# Fitting a helical minibinder to a Prevotella mRNA interferase

This site on the mRNA interferase from Prevotella sp. poses a mixed chemical problem. Its strands and loops put greasy side chains beside charged and polar ones, so a binder has to cover the former without burying the latter unpartnered.

Target sequence, possibly one domain of the protein: MVSQFDVYWVDLNPTKGAEMQKIRPCVVVSPNELNEHLQTIIVIPVTSSLHYYPFRVECTIMGKCGEIATDQIRTIDRSRLKNKICQLADKEIEALRGILVEMFQ

Starting minibinder, 75 residues: GLSPKEKAEILSKELFEAGEKYLARKERGDYDEEKFKRVMVRAWIAYERLDEVKSDKEAEELFDEFEELIDLLSQ

Predicted complex (target, then binder):
Amino acid sequence: MVSQFDVYWVDLNPTKGAEMQKIRPCVVVSPNELNEHLQTIIVIPVTSSLHYYPFRVECTIMGKCGEIATDQIRTIDRSRLKNKICQLADKEIEALRGILVEMFQ
Amino acid sequence: GLSPKEKAEILSKELFEAGEKYLARKERGDYDEEKFKRVMVRAWIAYERLDEVKSDKEAEELFDEFEELIDLLSQ
């Protein structure tokens, strides 16, 4: 089951030929009630490059510091979710919730 | 022939497949979690560099990194 705030490897945009598949960790942010019924999942990618842009949230993924790039929130087909990495820590979840509310109020 | 970037892109896909294969070893008790995490962190950084690659030299460095990571996952 895909759960809200799980972190997955996601294969973004291999659309043609042998071009590079953009594989990166992404946080599932769609609620479980939608995840149980829809073919699509809402995710936010995580970057290992820390730029400290507004509305981004720091996290630790596989022991490495990253930045949840809330400005790049997007909907993907469930088939793009590959392996689960982890779930965000509670402090990271609370920070992300706060930023998402602030971003869309 | 293939450009250095195209070669690195192909190998990046092979690396991800090797990671999936390595993760499957967990069912057989033949799985080193710390090794897998270290390899996948390096893979994450390399994937991001590949998106931004601007020179053949950098692409060749990424190819070498992907090759090394695949080798580690085969052990």

All structures and binding outcomes here are computational predictions, and none comes from an assay. Each variant is made from, and compared with, the parent sequence, meaning the best design up to that point.

## Helix 2 and the start of helix 1

So here's the deal with the I45L variant: it is predicted to bind worse. The binder's Ile45, on helix 2, rests against target Lys64, while the leucine variant has no reliable pose. The side chains differ only in branching, so shape may matter, but the contacts don't establish why.

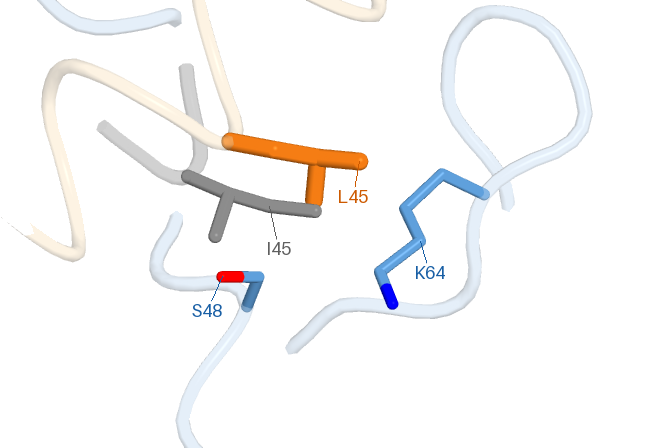
I45L near target Ser48 and Lys64, with the old side chain gray, the new one orange and target residues blue. In every panel, a dashed line is a polar contact in that particular model; a bond that most other predictions lack is treated as absent in the text.

The binder bearing W44I underperforms the parent sequence in predicted binding. Its helix 2 Trp44 normally nestles among target Trp9, Pro25, Val46, Thr47, Ser48, Ile61, Met62 and Lys64. With isoleucine the binder cannot be placed confidently, probably because the smaller side chain cannot span that surface.

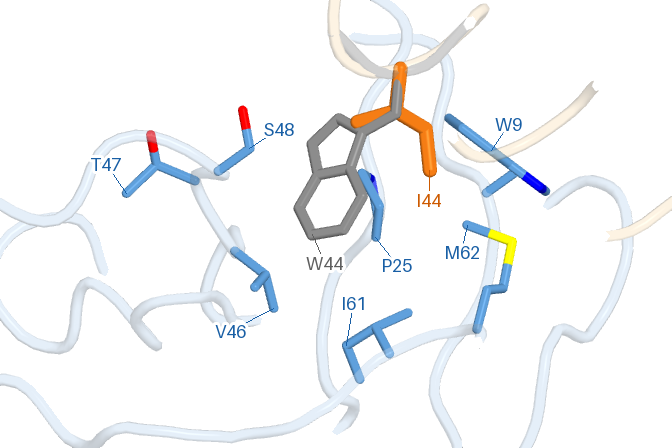
W44I laid onto the earlier pose, with target residues including Trp9, Pro25, Val46 and Ile61.

Carrying E9Y, the binder is expected to be impaired in binding. Glu9 on its first helix lies against target Met20. An aromatic ring might seem a good partner for methionine, but no dependable pose emerges, leaving the cause unclear.

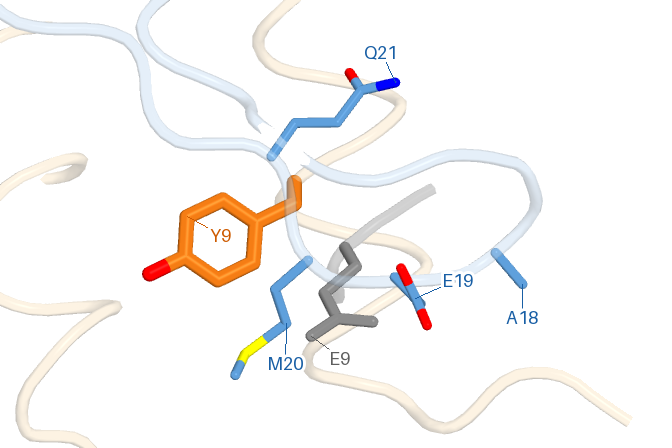
E9Y beside target Ala18, Glu19, Met20 and Gln21.

As for E48D, the binder ends up with far better predicted binding. Glu48 on helix 2 hydrogen-bonds to target Thr47 and Ser48. Aspartate, one methylene shorter, keeps the bonds to Ser48's side chain and backbone and adds a salt bridge with target Arg24. Binder Trp44 also gains a hydrogen bond to the backbone of target Val46. The shorter reach apparently positions the same charge better, and E48D is carried forward.

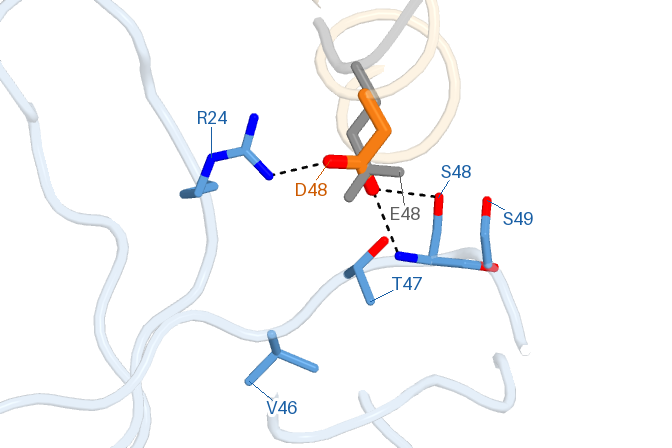
E48D with target Arg24, Val46, Thr47, Ser48 and Ser49.

Against this new parent sequence, Y47D likely ties on predicted binding. Tyr47 on helix 2 covers target Trp9 and Ile23, whereas aspartate forms a salt bridge with target Lys22. The pose shifts, and binder Phe16 loses touch with target Trp9 and Lys82. The ion pair may simply offset lost packing, and the mutation is not kept.

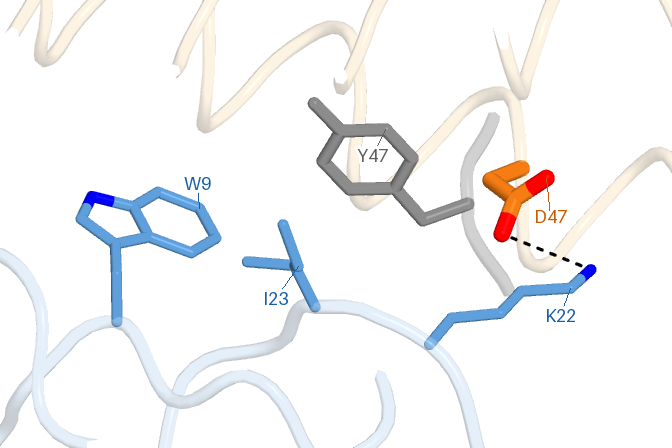
Y47D with target Trp9, Lys22 and Ile23.

Here's the deal with K5Q: modelled binding is about the same. Neither lysine nor glutamine at this early helix 1 position steadily touches the target. Binder Asp48 picks up a hydrogen bond to target Thr47, without evident benefit, and the parent sequence stands.

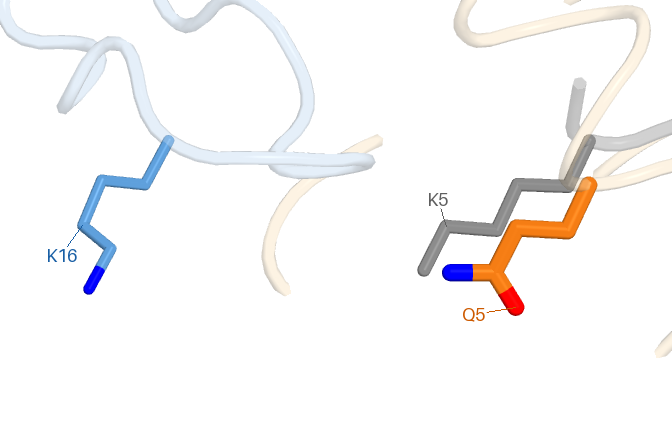
K5Q with target Lys16.

## Along the two contact helices

The binder bearing V41W is predicted to underperform the parent sequence by a wide margin. Val41 on helix 2 fits against target Met62 and Lys64. Tryptophan leaves no trustworthy pose, suggesting that there is too little room for its double ring.

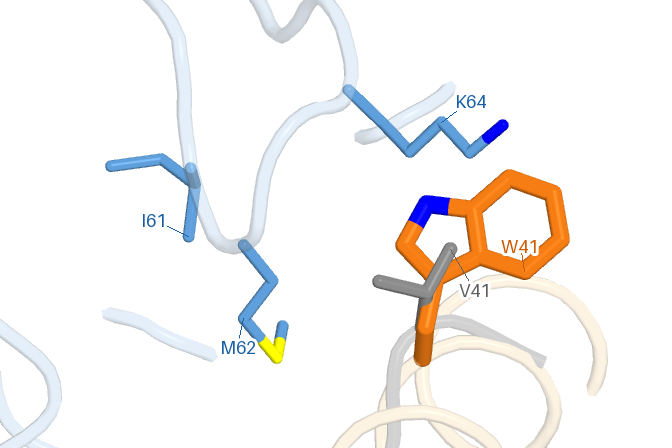
V41W beside target Ile61, Met62 and Lys64.

Carrying I10E, the binder is essentially unchanged in computed binding. This helix 1 position makes no lasting target contact with either side chain, which may explain why such a large chemical change is tolerated. Ile10 stays.

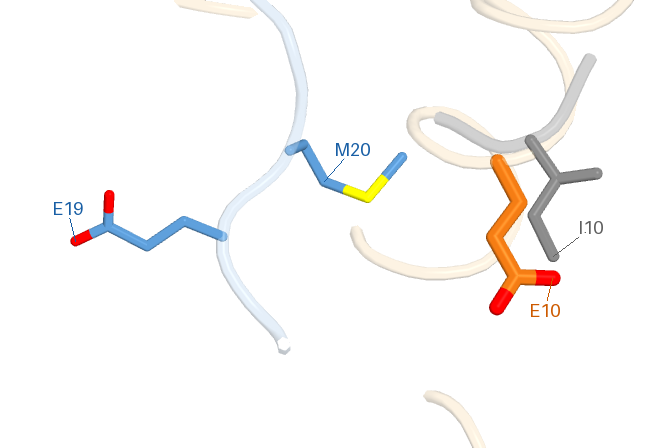
I10E with target Glu19 and Met20.

As for F16E with I45E, the binder is predicted to bind about as well as before. On helix 1, Phe16 lies against target Trp9, Ile23 and Lys82. In a shifted pose, Glu16 instead hydrogen-bonds to target Asn13 and the Ile23 backbone, while binder Glu45 retains the contact with target Lys64. Binder Glu20 pairs with target Lys82, but both it and Glu16 sit near the target's negative Asp11. Repulsion and lost packing may cancel the new bonds, and the pair is not adopted.

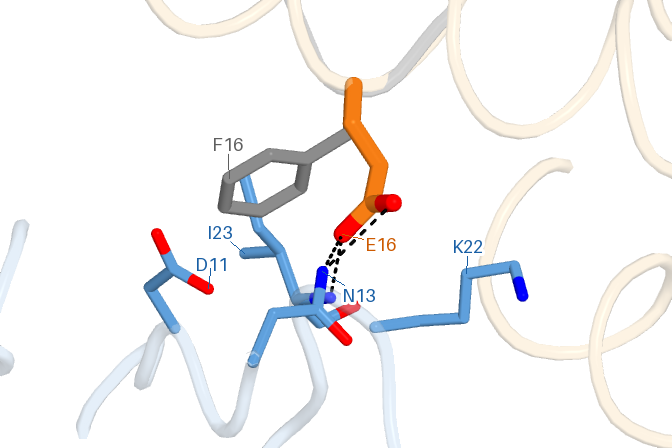
F16E with target Asp11, Asn13, Lys22 and Ile23, the old binder laid onto the new pose.

Against the parent sequence, D48Y likely loses heavily on predicted binding. It removes the carboxylate that engages target Arg24 and Ser48, and the binder's placement becomes uncertain. A bulky, neutral ring presumably cannot substitute in that polar niche.

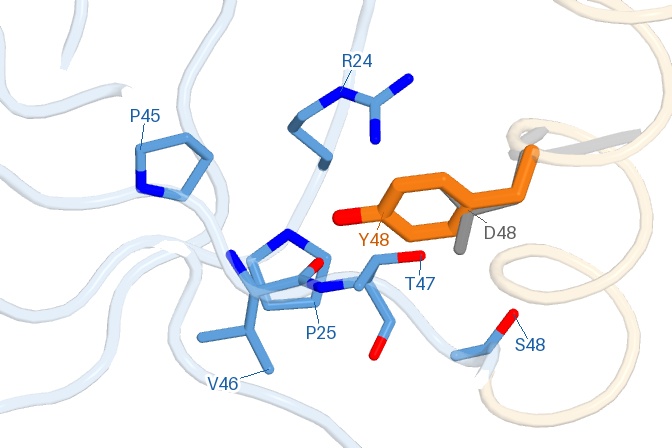
D48Y laid onto the earlier pose, with target residues including Arg24, Thr47 and Ser48.

The deal with W44M is that predicted binding is far worse, and no convincing pose emerges. Methionine is hydrophobic, but it lacks both the broad ring that meets target Pro25 and Ile61 and the ring NH that can bond to the target's Val46 backbone. Together with W44I, this suggests that greasiness alone is insufficient here.

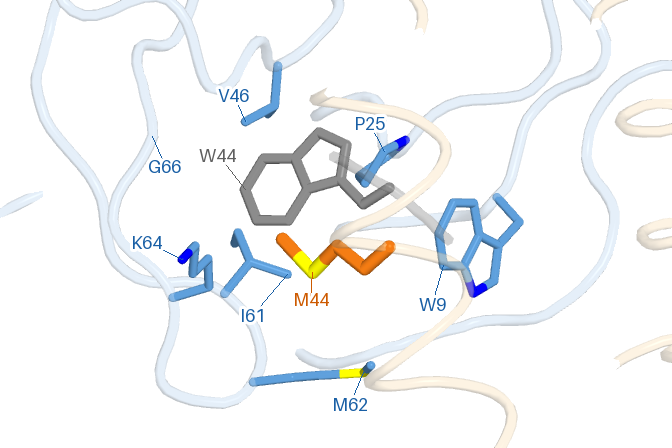
W44M among target residues including Trp9, Pro25, Val46 and Ile61.

The binder bearing V41G underperforms the parent sequence in modelled binding. Glycine only grazes target Met62 and Lys64, where valine sits snugly, and binder Trp44 gains contact with Met62. Lost packing and glycine's tendency to loosen helices are both plausible costs.

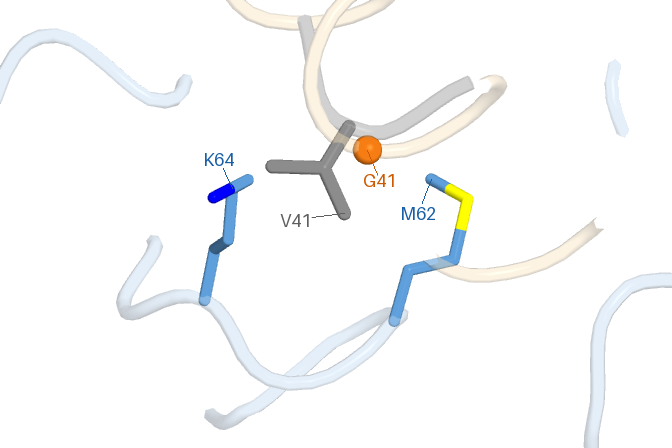
V41G beside target Met62 and Lys64.

Carrying V41I, the binder is impaired in predicted binding. Isoleucine still touches target Met62 and Lys64, so the contacts alone don't explain the loss. With glycine and tryptophan also falling short, this position seems to have a narrow size tolerance, and valine stays.

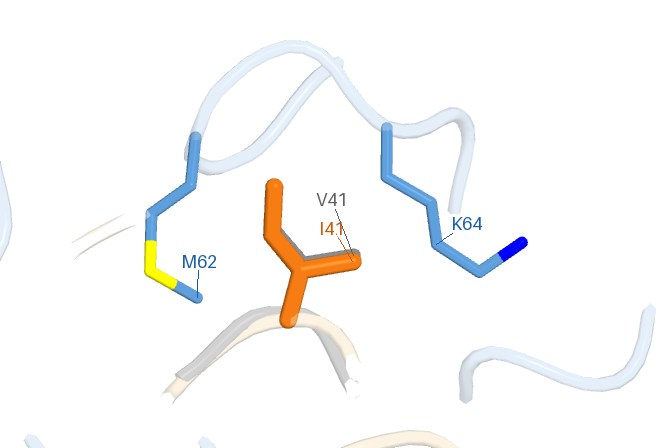
V41I beside target Met62 and Lys64.

## Helix 1 and the rim of the interface

As for F16E with E20R, the binder ends up binding better in the prediction. Glu16 again trades phenylalanine's packing for a hydrogen bond to target Asn13 and contact with Lys22. One helical turn along, Glu20 only brushes target Lys82 and Asn83, whereas Arg20 forms a salt bridge with target Asp11.

The pose shifts, bringing binder Leu23 onto target Lys82 and letting binder Lys26 and Tyr31 hydrogen-bond to target Asn83, while binder Tyr47 leaves target Trp9 and Ile23. Offering Asp11 a positive partner plausibly helps, but neither mutation is tested alone, so the credit belongs to the pair. Both are carried forward.

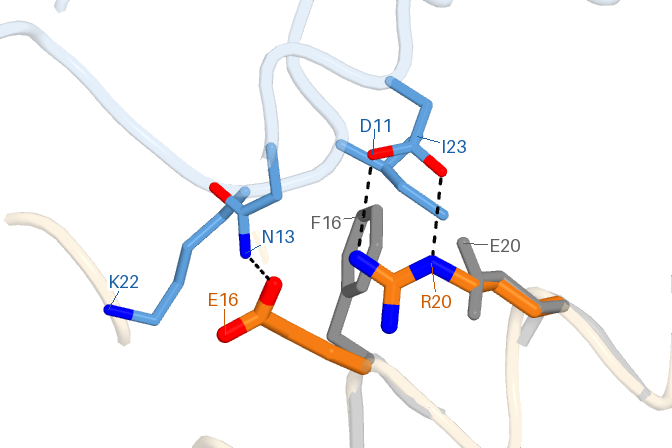
F16E and E20R with target Asp11, Asn13, Lys22 and Ile23, the old binder laid onto the new pose.

Against the updated parent sequence, L23D with I45R likely loses on computed binding. Binder Asp23 adds a salt bridge to leucine's contact with target Lys82, and binder Arg45 still lies against target Lys64. However, binder Glu33 loses its hydrogen bond to target Asn83, and binder Val41 parts from Lys64. Stripping water from aspartate or putting arginine beside lysine could be costly, but the two effects cannot be separated.

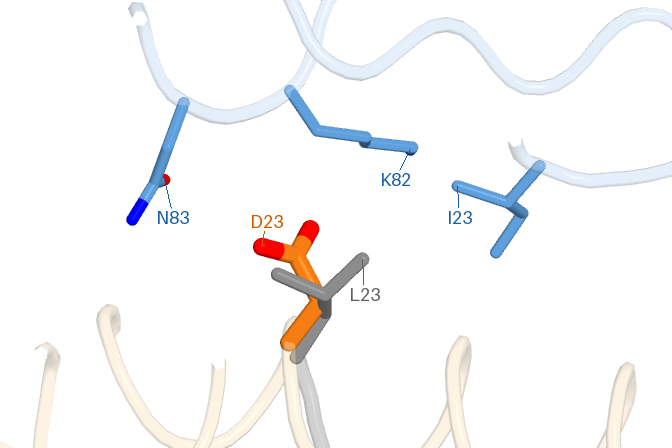
L23D with target Ile23, Lys82 and Asn83.

Here's the deal with E52Y: it is expected to bind worse. Glu52, late in helix 2, hydrogen-bonds to target His51. Tyrosine keeps such a bond and adds packing against target Ser49 and His51, so the contacts don't account for the decline.

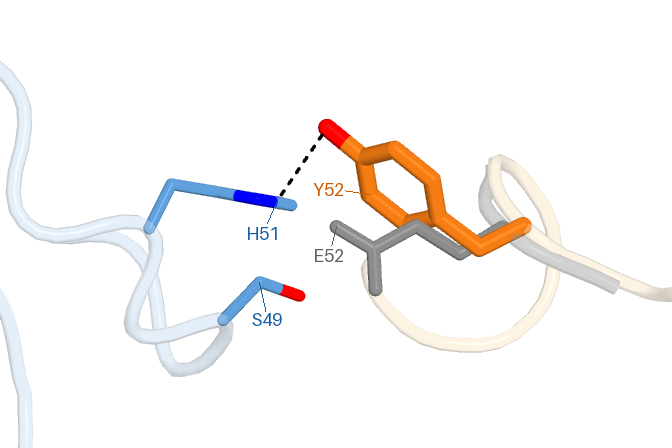
E52Y beside target Ser49 and His51.

## Helix 3 and back to helix 2

The binder bearing A59I performs like the parent sequence in predicted binding. Neither residue at this helix 3 position holds a contact with the target, so the extra bulk presumably has nothing to act on. Alanine stays.

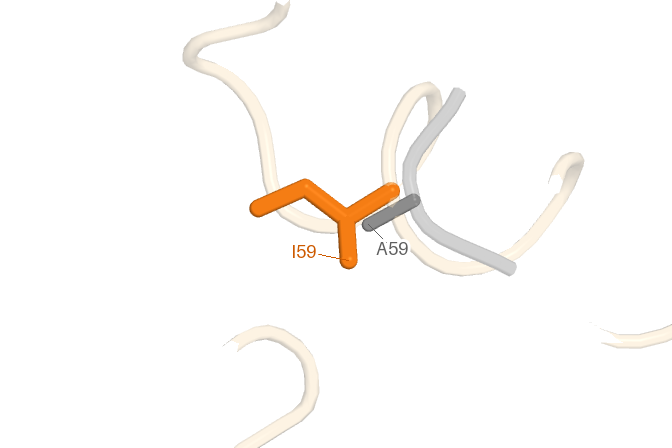
A59I, with no target residue close enough to be drawn.

Carrying Y47F, the binder is improved in predicted binding, and the mutation is kept. Both rings lie against target Lys22, and only the hydroxyl is removed. Elsewhere, binder Glu16 gains packing and a backbone hydrogen bond with target Ile23. Dropping a hydroxyl that has no target partner may let the surfaces settle together, though the contacts at position 47 don't show this.

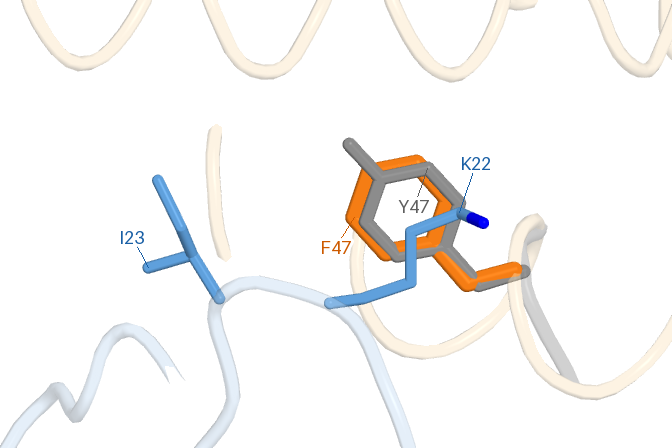
Y47F beside target Lys22 and Ile23.

## The whole interface

The best design combines F16E, E20R, Y47F and E48D, and is predicted to bind far better than the start, with a confidently modelled interface.

Final sequence: GLSPKEKAEILSKELEEAGRKYLARKERGDYDEEKFKRVMVRAWIAFDRLDEVKSDKEAEELFDEFEELIDLLSQ

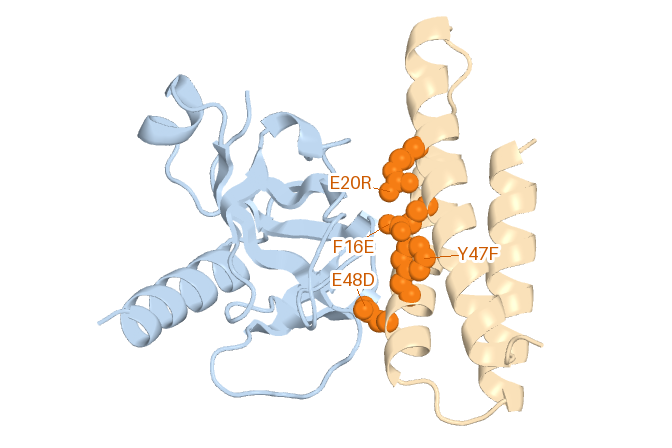
The final complex, with the target pale blue, the binder pale orange and side chains that differ from the start as orange spheres.

The predictions favor a helix 2 anchored by Trp44 and Asp48. Tryptophan supplies a broad ring against target Pro25 and Ile61, plus a hydrogen bond to the Val46 backbone, while the short acid engages target Arg24, Thr47 and Ser48. Around these anchors, the preferred binder residues are Val41 against target Met62, Ile45 against Lys64, Phe47 against Lys22 and Glu52 bonded to His51.

On helix 1, the predictions favor Glu16 and Arg20 together, with the acid bonding to target Asn13 and the Ile23 backbone and the base pairing with target Asp11. In that pose, binder Leu23 meets target Lys82, and nearby polar side chains bond to target Asn83.

They argue against shrinking the binder's Trp44, enlarging Asp48, resizing Val41, swapping Ile45 for leucine or putting tyrosine at positions 9 or 52. The mutations tried at positions 5, 10 and 59, which make no steady target contact, change little. Judge any new salt bridge by what it displaces, since these appear in variants with better, similar and worse predicted binding.